# Nanobody recognition of a helical surface on OppF

The target is the oligopeptide transport ATP-binding protein OppF, from the PVC group: MSTPLLTVDNLRVTYRVGRRRVAAVKGVSFSVARGQCLGIVGESGSGKSSLARAILALEPAATGQVIFAGEDVLKMSRAARQVFRRRAQMVFQDPLGSLNPRLKIGAALAEVLRVHGLARNRREAAAQTAAWLATVGLDAEYATRFPHELSGGQRQRVNLARALCVGAEFLVADEPVSALDVSVQAQILNLLKTLQTERGITWVLIGHDLAVMRHMADELVVMQAGEVVEHGRAVDILASPQHPYTRELVAAVPDVDRALQCRA

The starting binder is a nanobody of 117 residues: EVQLVESGGGLVQPGRSLTLSCAASGFTVGDFYMGWYRQAPGKQRELVAAILDDYMYYADSVKGRFTISRDNAKNSIYLQMNSLRPEDTALYYCAALDVEDFSEIYWGQGTQVTVSS

The predicted pose of the binder on its target:
Amino acid sequence: MSTPLLTVDNLRVTYRVGRRRVAAVKGVSFSVARGQCLGIVGESGSGKSSLARAILALEPAATGQVIFAGEDVLKMSRAARQVFRRRAQMVFQDPLGSLNPRLKIGAALAEVLRVHGLARNRREAAAQTAAWLATVGLDAEYATRFPHELSGGQRQRVNLARALCVGAEFLVADEPVSALDVSVQAQILNLLKTLQTERGITWVLIGHDLAVMRHMADELVVMQAGEVVEHGRAVDILASPQHPYTRELVAAVPDVDRALQCRA
Amino acid sequence: EVQLVESGGGLVQPGRSLTLSCAASGFTVGDFYMGWYRQAPGKQRELVAAILDDYMYYADSVKGRFTISRDNAKNSIYLQMNSLRPEDTALYYCAALDVEDFSEIYWGQGTQVTVSS
Repeated sequence: MSTPLLTVDNLRVTYRVGRRRVAAVKGVSFSVARGQCLGIVGESGSGKSSLARAILALEPAATGQVIFAGEDVLKMSRAARQVFRRRAQMVFQDPLGSLNPRLKIGAALAEVLRVHGLARNRREAAAQTAAWLATVGLDAEYATRFPHELSGGQRQRVNLARALCVGAEFLVADEPVSALDVSVQAQILNLLKTLQTERGITWVLIGHDLAVMRHMADELVVMQAGEVVEHGRAVDILASPQHPYTRELVAAVPDVDRALQCRA
Repeated sequence: EVQLVESGGGLVQPGRSLTLSCAASGFTVGDFYMGWYRQAPGKQRELVAAILDDYMYYADSVKGRFTISRDNAKNSIYLQMNSLRPEDTALYYCAALDVEDFSEIYWGQGTQVTVSS
């Protein structure tokens, strides 16, 4: 019926560190359906971040196959890849690093829209900016703030608005809530779920916190030492983990889902 | 000098309607992102409705009940508030956001709306 939005086949990432080769990703395969949330879990050093960069065509050391919407992103021309990078983006890694810090948030977002040819004039860019801020739960007043005047949660919401405003449909979030207090974590996770269900955003969430994944993920990929050791529906893996490493991860999980619901 | 003057507030029974008006001077309302905000006692100010060109925004709590409009000839915006609830009780502010460079937001003094049961 439907073709997956993303298909990864035998993806490898090997770095040169000094005179050594480090195999960060050792031939992983999986797919992500449109409108789903895939969780990728593992400890530090498992290859998660290298995998995330590779599937977004941000890792020159990547080999194998990454098919996005029917096209192999590792073999695209530079022009095609620029279009791809608007459709598929990393969020929350550096929430405001891609915005001009000398501009107020509204002007910075409007500049992004104009640079990408998505607004014909300043008034259209302003209307779209206000609409995208509202979409991420920020009213237009926040357009008058500089990046440094925003809280951590507000910075993340602006980062989402930037990605969405240029047409992102596939978003990768690395440790999306790890730096936030619990009440703000719940708000951000609920926003991600709303974007998934109401706007059809496809998510890859990366981290080591299975409680977040229990709340957010439809499917899980469990990584250890550059390899996928378990893959399946999140509810099944969390209820009946098969691999010893997965069992250790699941056994360490507090009931964050209940805590988030109580604080929402 | 930029001025925003709200009017039309008052005491009303639940289920009734009010129309708020905001008359602007010192700028053209059609050039700004115009909005109605409200602040209930002890609460933070929240955006209720906004208009720029053909774009209109409404908070979820007022969708279907409130309507924002603009009259360029009178240099004014309006908020038609239907099916009022006690929860709508607040000081309502008109605001203008300069979208040329997003430099500043200008505020009116507010008009009180009280919905008493």

Residues are numbered sequentially along each chain, without an antibody numbering scheme. All structures and binding effects here are computed, not measured, and may be mistaken.

The site is largely helical and rich in alanine. The small side chains of target A126, A127, A130 and A143 let nonpolar groups come close to the helices, while charged residues such as target K104, R123 and E141 offer polar partners. The nanobody meets this surface mainly through its CDR2 and CDR3 loops. Each round modifies the baseline, meaning the best design so far.

## Backbone contacts and the CDR3 face

Round 1 combines G30M in CDR1 with S103D in CDR3. Binder G30 and S103 make backbone hydrogen bonds to target R123 and K104, respectively. The pair is predicted to render the binder less potent than the baseline, and is dropped. No reliable pose emerges. Lost glycine flexibility or the added charge could be responsible.

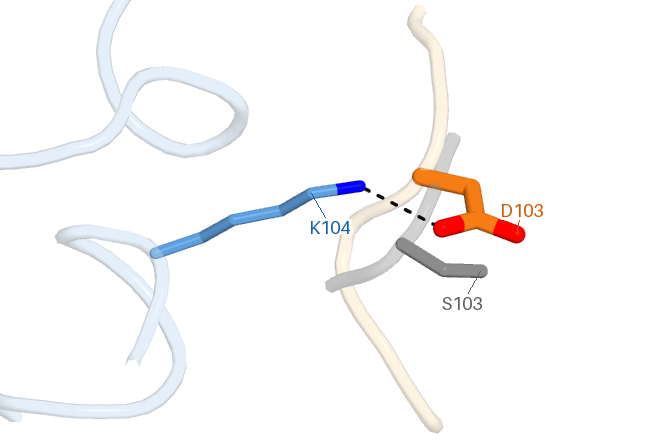
S103D beside target K104, with the old side chain gray, the new one orange and the target blue. These views use one predicted model apiece and draw its polar contacts as dashes; the text goes by what most predictions agree on, which may be fewer bonds.

Round 2 makes I105V, shortening a CDR3 side chain that rests against target E141. The predicted binding outlook is strongly positive, and the variant becomes the baseline. Valine touches both target E141 and T144. Binder L97 and W107 gain contacts with target A143 and D139, respectively, and binder F102 gains a backbone hydrogen bond to target K104. The smaller side chain plausibly lets this whole face settle closer.

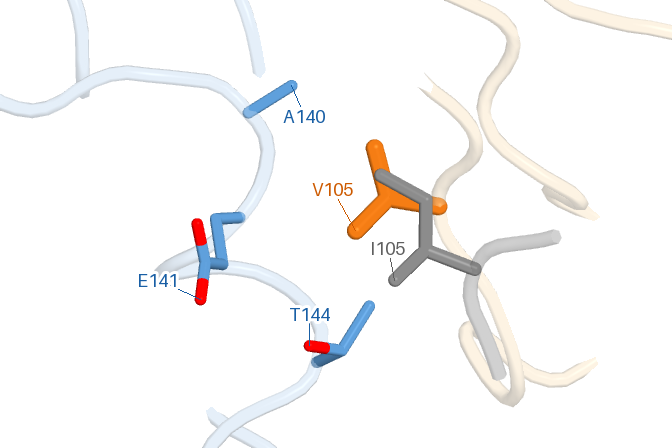
I105V with target A140, E141 and T144.

Round 3 introduces L97F where the CDR3 leucine meets target A143. With L97F installed, the nanobody is expected to prove a far inferior binder, so leucine stays. The variant cannot be placed with confidence. A rigid phenyl ring may be too bulky this close to the helix.

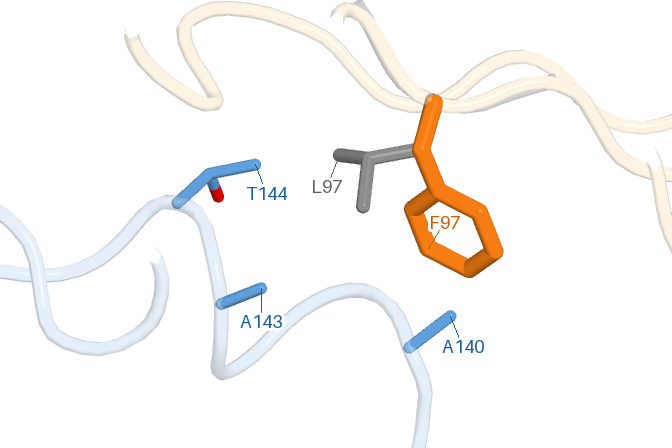
L97F with target A140, A143 and T144.

Round 4 tests V105E, replacing the valine that lies against target E141 and T144. Computed binding deteriorates sharply versus the baseline, which keeps valine. There is no dependable pose to inspect, but glutamate would bring both extra length and a negative charge next to target E141.

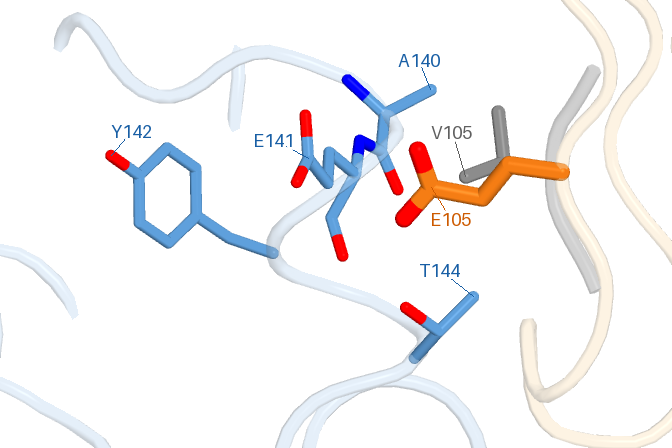
V105E laid onto the earlier pose, with target A140, E141, Y142 and T144.

Round 5 makes F102H. Besides its backbone hydrogen bond, this CDR3 phenylalanine packs among target K104, G106, A107, A126 and A143. The sequence containing F102H is predicted to bind much more loosely and is set aside. Its placement is uncertain. The smaller, more polar histidine probably covers this largely nonpolar patch poorly.

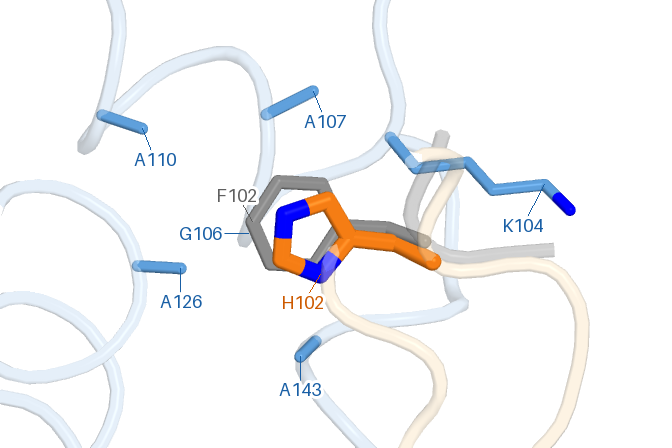
F102H with target K104, G106, A107, A110, A126 and A143.

## The surface around target R123

Round 6 pairs D54Y with Y55M in CDR2. In the baseline, binder D54 forms a salt bridge with target R120, and binder Y55 leans on target A127. The substitutions are predicted to render the binder far less potent, and neither is kept. No convincing complex results. Losing the charge pair, the flat ring or both could account for this.

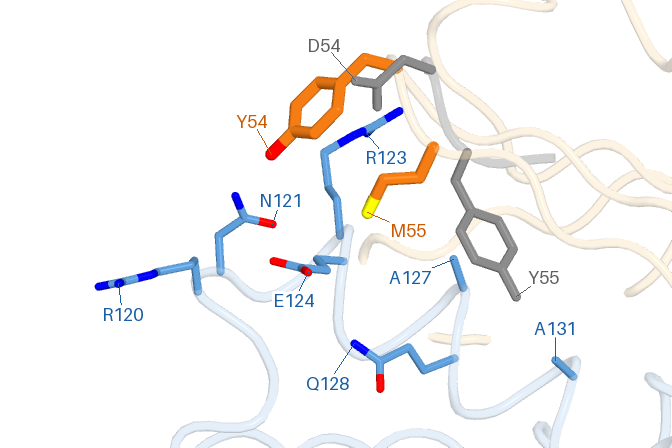
D54Y and Y55M with target residues including R120, R123, E124 and A127.

Round 7 combines M56I in CDR2 with V99I in CDR3. Binder M56 has no persistent target contact, while binder V99 touches target A126. The computed binding outlook is positive, and both substitutions join the baseline. Binder I99 now reaches target R123 as well, and binder I56 still makes no steady contact. Binder Y55 picks up target E124, and the backbone hydrogen bond to target K104 passes from binder F102 to S103. Broader packing by I99 is a plausible cause, though I56 could contribute indirectly.

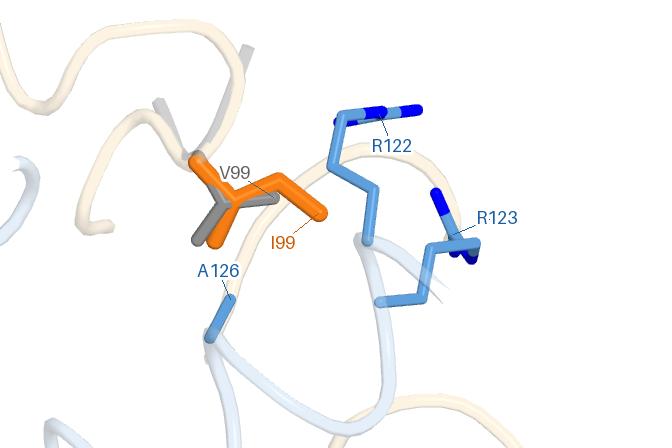
V99I with target R122, R123 and A126.

Round 8 makes D53N and Y57H in CDR2. Binder D53 forms a salt bridge with target R123, and binder Y57 covers target A131. With these installed, the nanobody is expected to be a markedly inferior binder, and the baseline stands. The model settles on no clear pose. Asparagine removes the charge and histidine shrinks the ring, and either might be costly.

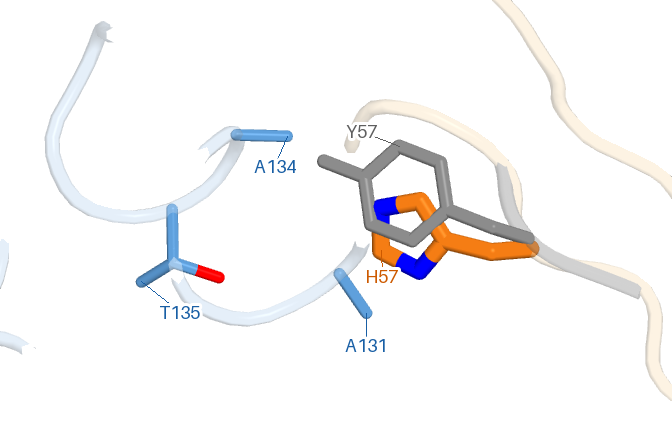
Y57H laid onto the earlier pose, with target A131, A134 and T135.

Round 9 couples D53E with Y55D. Binder D53 pairs with target R123, while binder Y55 hydrogen-bonds to target R120 and lies across E124 and A127. Predicted binding deteriorates steeply versus the baseline, so both are discarded. The binding geometry is unresolved. Glutamate preserves the charge but may overreach its partner, and the new aspartate would replace a packing ring with negative charge near target E124.

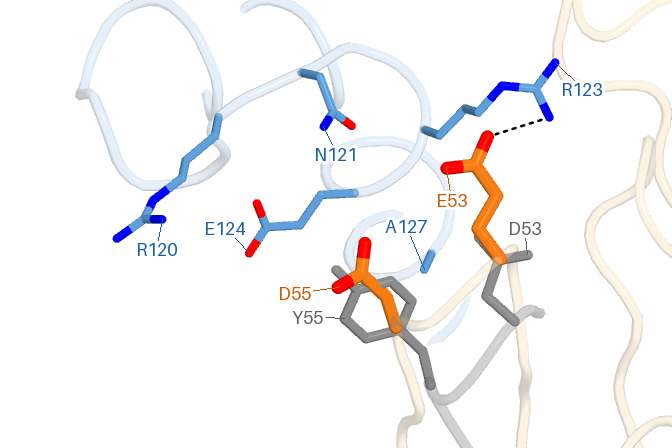
D53E and Y55D with target R120, N121, R123, E124 and A127.

## The CDR3 contacts and the CDR2 edge

Round 10 tries L97F on the current baseline, where the leucine touches target A140 as well as A143. The sequence containing L97F is again predicted to bind far more loosely, and leucine remains. As before, no trustworthy pose appears. The same result in two backgrounds strengthens the inference that space here is limited.

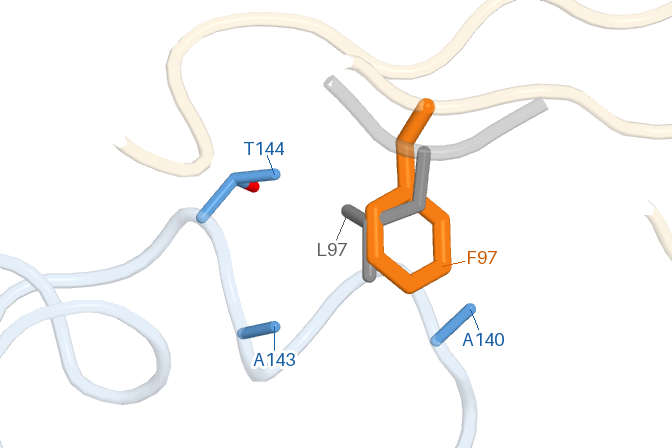
L97F beside target A140, A143 and T144.

Round 11 combines Y57K with F102L. Binder Y57 sits on target A131, and binder F102 contacts target G106, A107, A110, A126, T129 and A143. The pair is expected to render the binder much less potent than the baseline and is not retained. The variant lacks a well-defined pose. Removing two aromatic rings probably costs packing, although their shares cannot be separated.

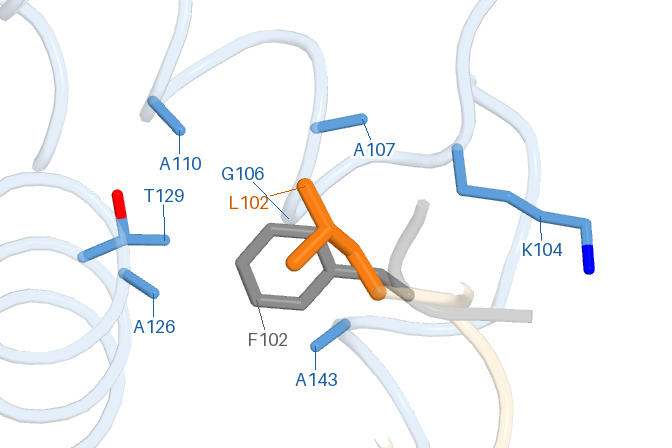
F102L laid onto the earlier pose, with target residues including G106, A107, A126 and A143.

Round 12 makes S103G at the binder serine that forms a backbone hydrogen bond with target K104. The predicted binding outlook is negative, so serine stays. Glycine only grazes target K104 and T144. Binder V105 gains contact with target A140, but binder W107 loses a hydrogen bond to target E141. Serine may help by restraining the loop, since even a backbone bond depends on local conformation.

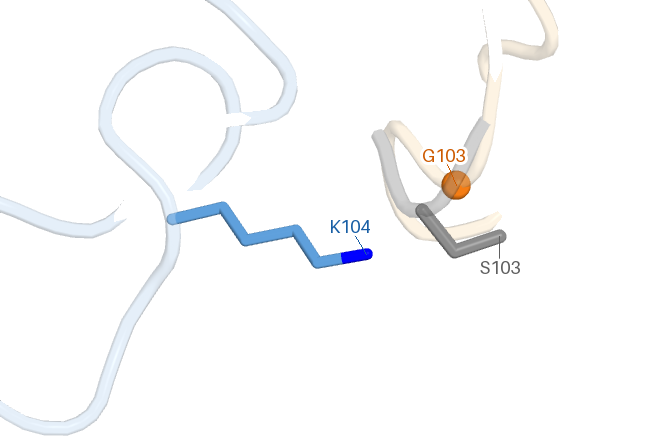
S103G beside target K104.

Round 13 pairs Y57F with V105I. Binder Y57 touches target A131, and binder V105 touches target E141 and T144. With both installed, the nanobody is predicted to be an inferior binder, and the baseline is unchanged. Each new side chain nevertheless reaches further, F57 to target A134 and I105 to target A140. In the binder framework, R45 gains a salt bridge to target E141, W107 loses its hydrogen bond to that residue, and Y37 leaves target D139. Together with round 2, this suggests that isoleucine disturbs the seating of the face, though the missing tyrosine hydroxyl may also matter.

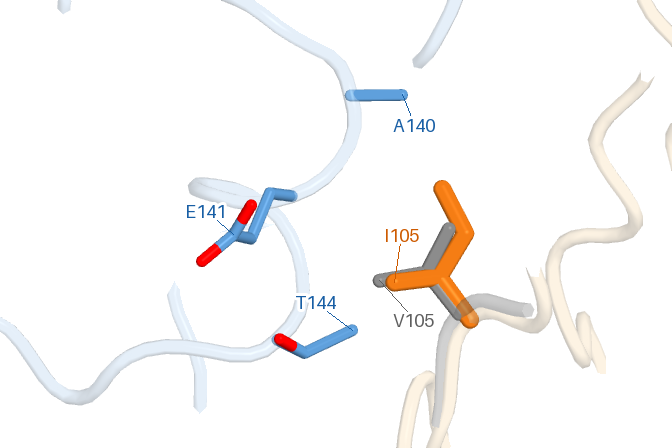
V105I with target A140, E141 and T144.

Round 14 introduces I99D and F102R. Binder I99 rests on target R123 and A126, and binder F102 occupies the patch around target G106, A107 and A143. Modelled binding deteriorates greatly versus the baseline, and neither substitution is kept. The nanobody adopts a different pose, in which D99 forms salt bridges with target R81 and R85. Binder R102 hydrogen-bonds to the backbone of target E59 and touches target L74, but lies close to those same positive arginines. The charges probably suit the original site poorly, and new salt bridges elsewhere need not signal a better fit.

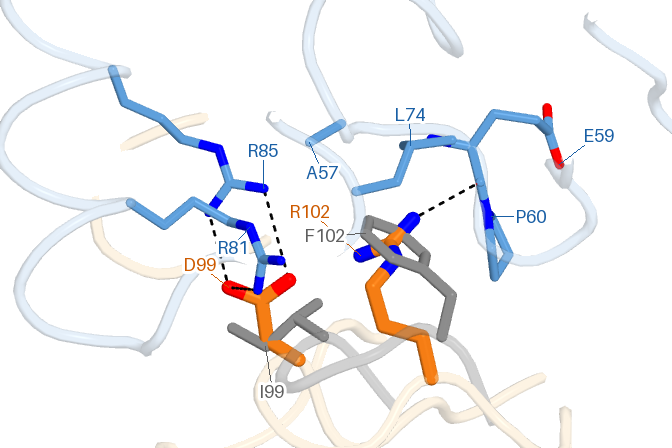
I99D and F102R, with the old binder laid onto the new pose near target E59, L74, R81 and R85.

Round 15 tests F102Y, adding a hydroxyl to the ring that contacts target G106, A107, A110, A126, T129 and A143. The sequence containing F102Y is predicted to bind about as tightly as the baseline, which retains phenylalanine. Tyrosine keeps target G106, A107 and A143 but gives up the others. It also packs against target K104 and takes over the backbone hydrogen bond from binder S103. The shared six-membered ring appears to preserve the essential packing.

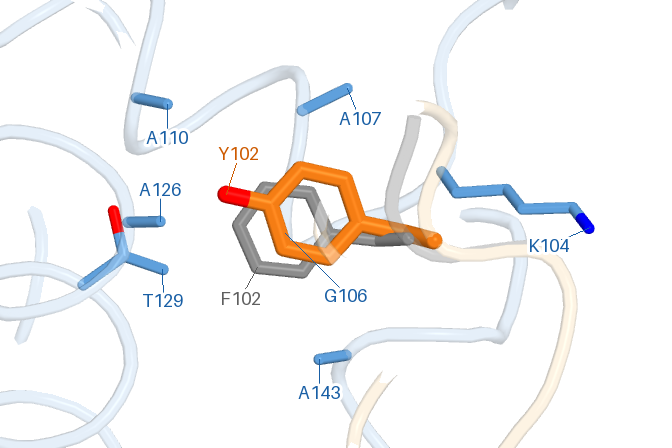
F102Y with target residues including K104, G106, A107 and A143.

Round 16 makes I99Q, where the isoleucine spans target R123 and A126. The substitution is predicted to render the binder far less potent, so isoleucine stays. Glutamine retains only the contact with target A126. Valine had that same reach in an earlier baseline, so the large penalty may owe more to placing a polar amide on a nonpolar surface.

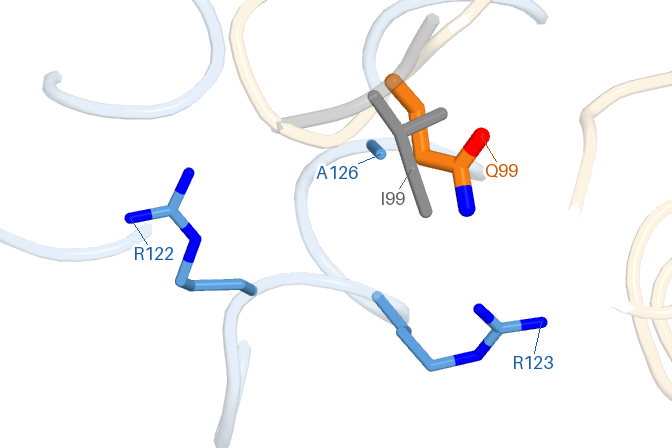
I99Q with target R122, R123 and A126.

## CDR1 against the alanine-rich helix

Round 17 introduces Y33L, replacing a CDR1 ring that lies over target A127 and A130. The computed binding outlook is positive, and the substitution is carried forward. Leucine touches only target A127, while binder framework L47 takes up target A130. Binder D54 gains a salt bridge to target R120, and binder Y55 reaches target Q128. Meanwhile, binder F102 loses target A110, and binder S103 loses its hydrogen bond to target K104. A smaller residue may let its neighbours fit the helix better.

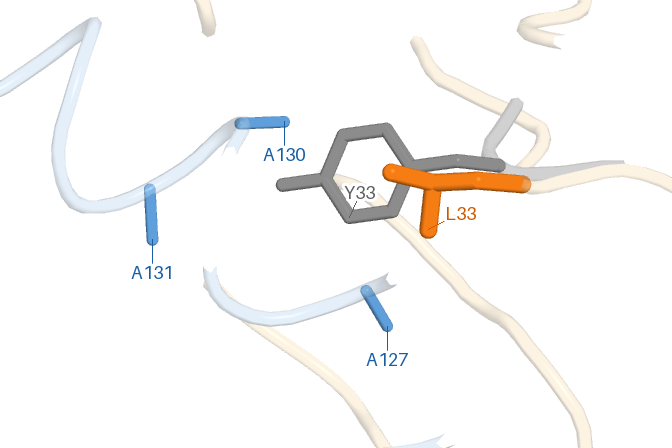
Y33L with target A127, A130 and A131.

## The assembled interface

The best design carries Y33L, M56I, V99I and I105V: EVQLVESGGGLVQPGRSLTLSCAASGFTVGDFLMGWYRQAPGKQRELVAAILDDYIYYADSVKGRFTISRDNAKNSIYLQMNSLRPEDTALYYCAALDIEDFSEVYWGQGTQVTVSS

It is predicted to bind far better than the starting nanobody, and its interface is modelled with confidence.

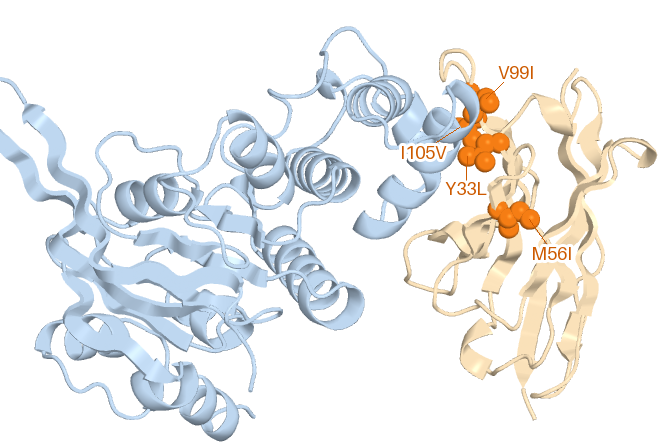
The final complex, with the target pale blue, the binder pale orange and side chains that differ from the start as orange spheres.

The predictions favor a nonpolar centre of carefully sized side chains. Binder position 102 suits phenylalanine or tyrosine against target G106, A107 and A143. Position 99 suits a branched hydrophobic residue, such as isoleucine, against target R123 and A126. At binder positions 33, 97 and 105, leucine, leucine and valine respectively fare better than the larger residues tried, apparently because they leave room for neighbouring contacts.

Around this centre, the predictions favor keeping binder D53 and D54 opposite target R123 and R120, and binder Y55 and Y57 along the helix, although the evidence for these comes from paired substitutions. Binder framework residues Y37, R45 and W107 complete the edge at target D139 and E141. The changes to avoid are added bulk at binder 97 or 105, glycine at 103, and charged or strongly polar side chains at 99, 102 or 105.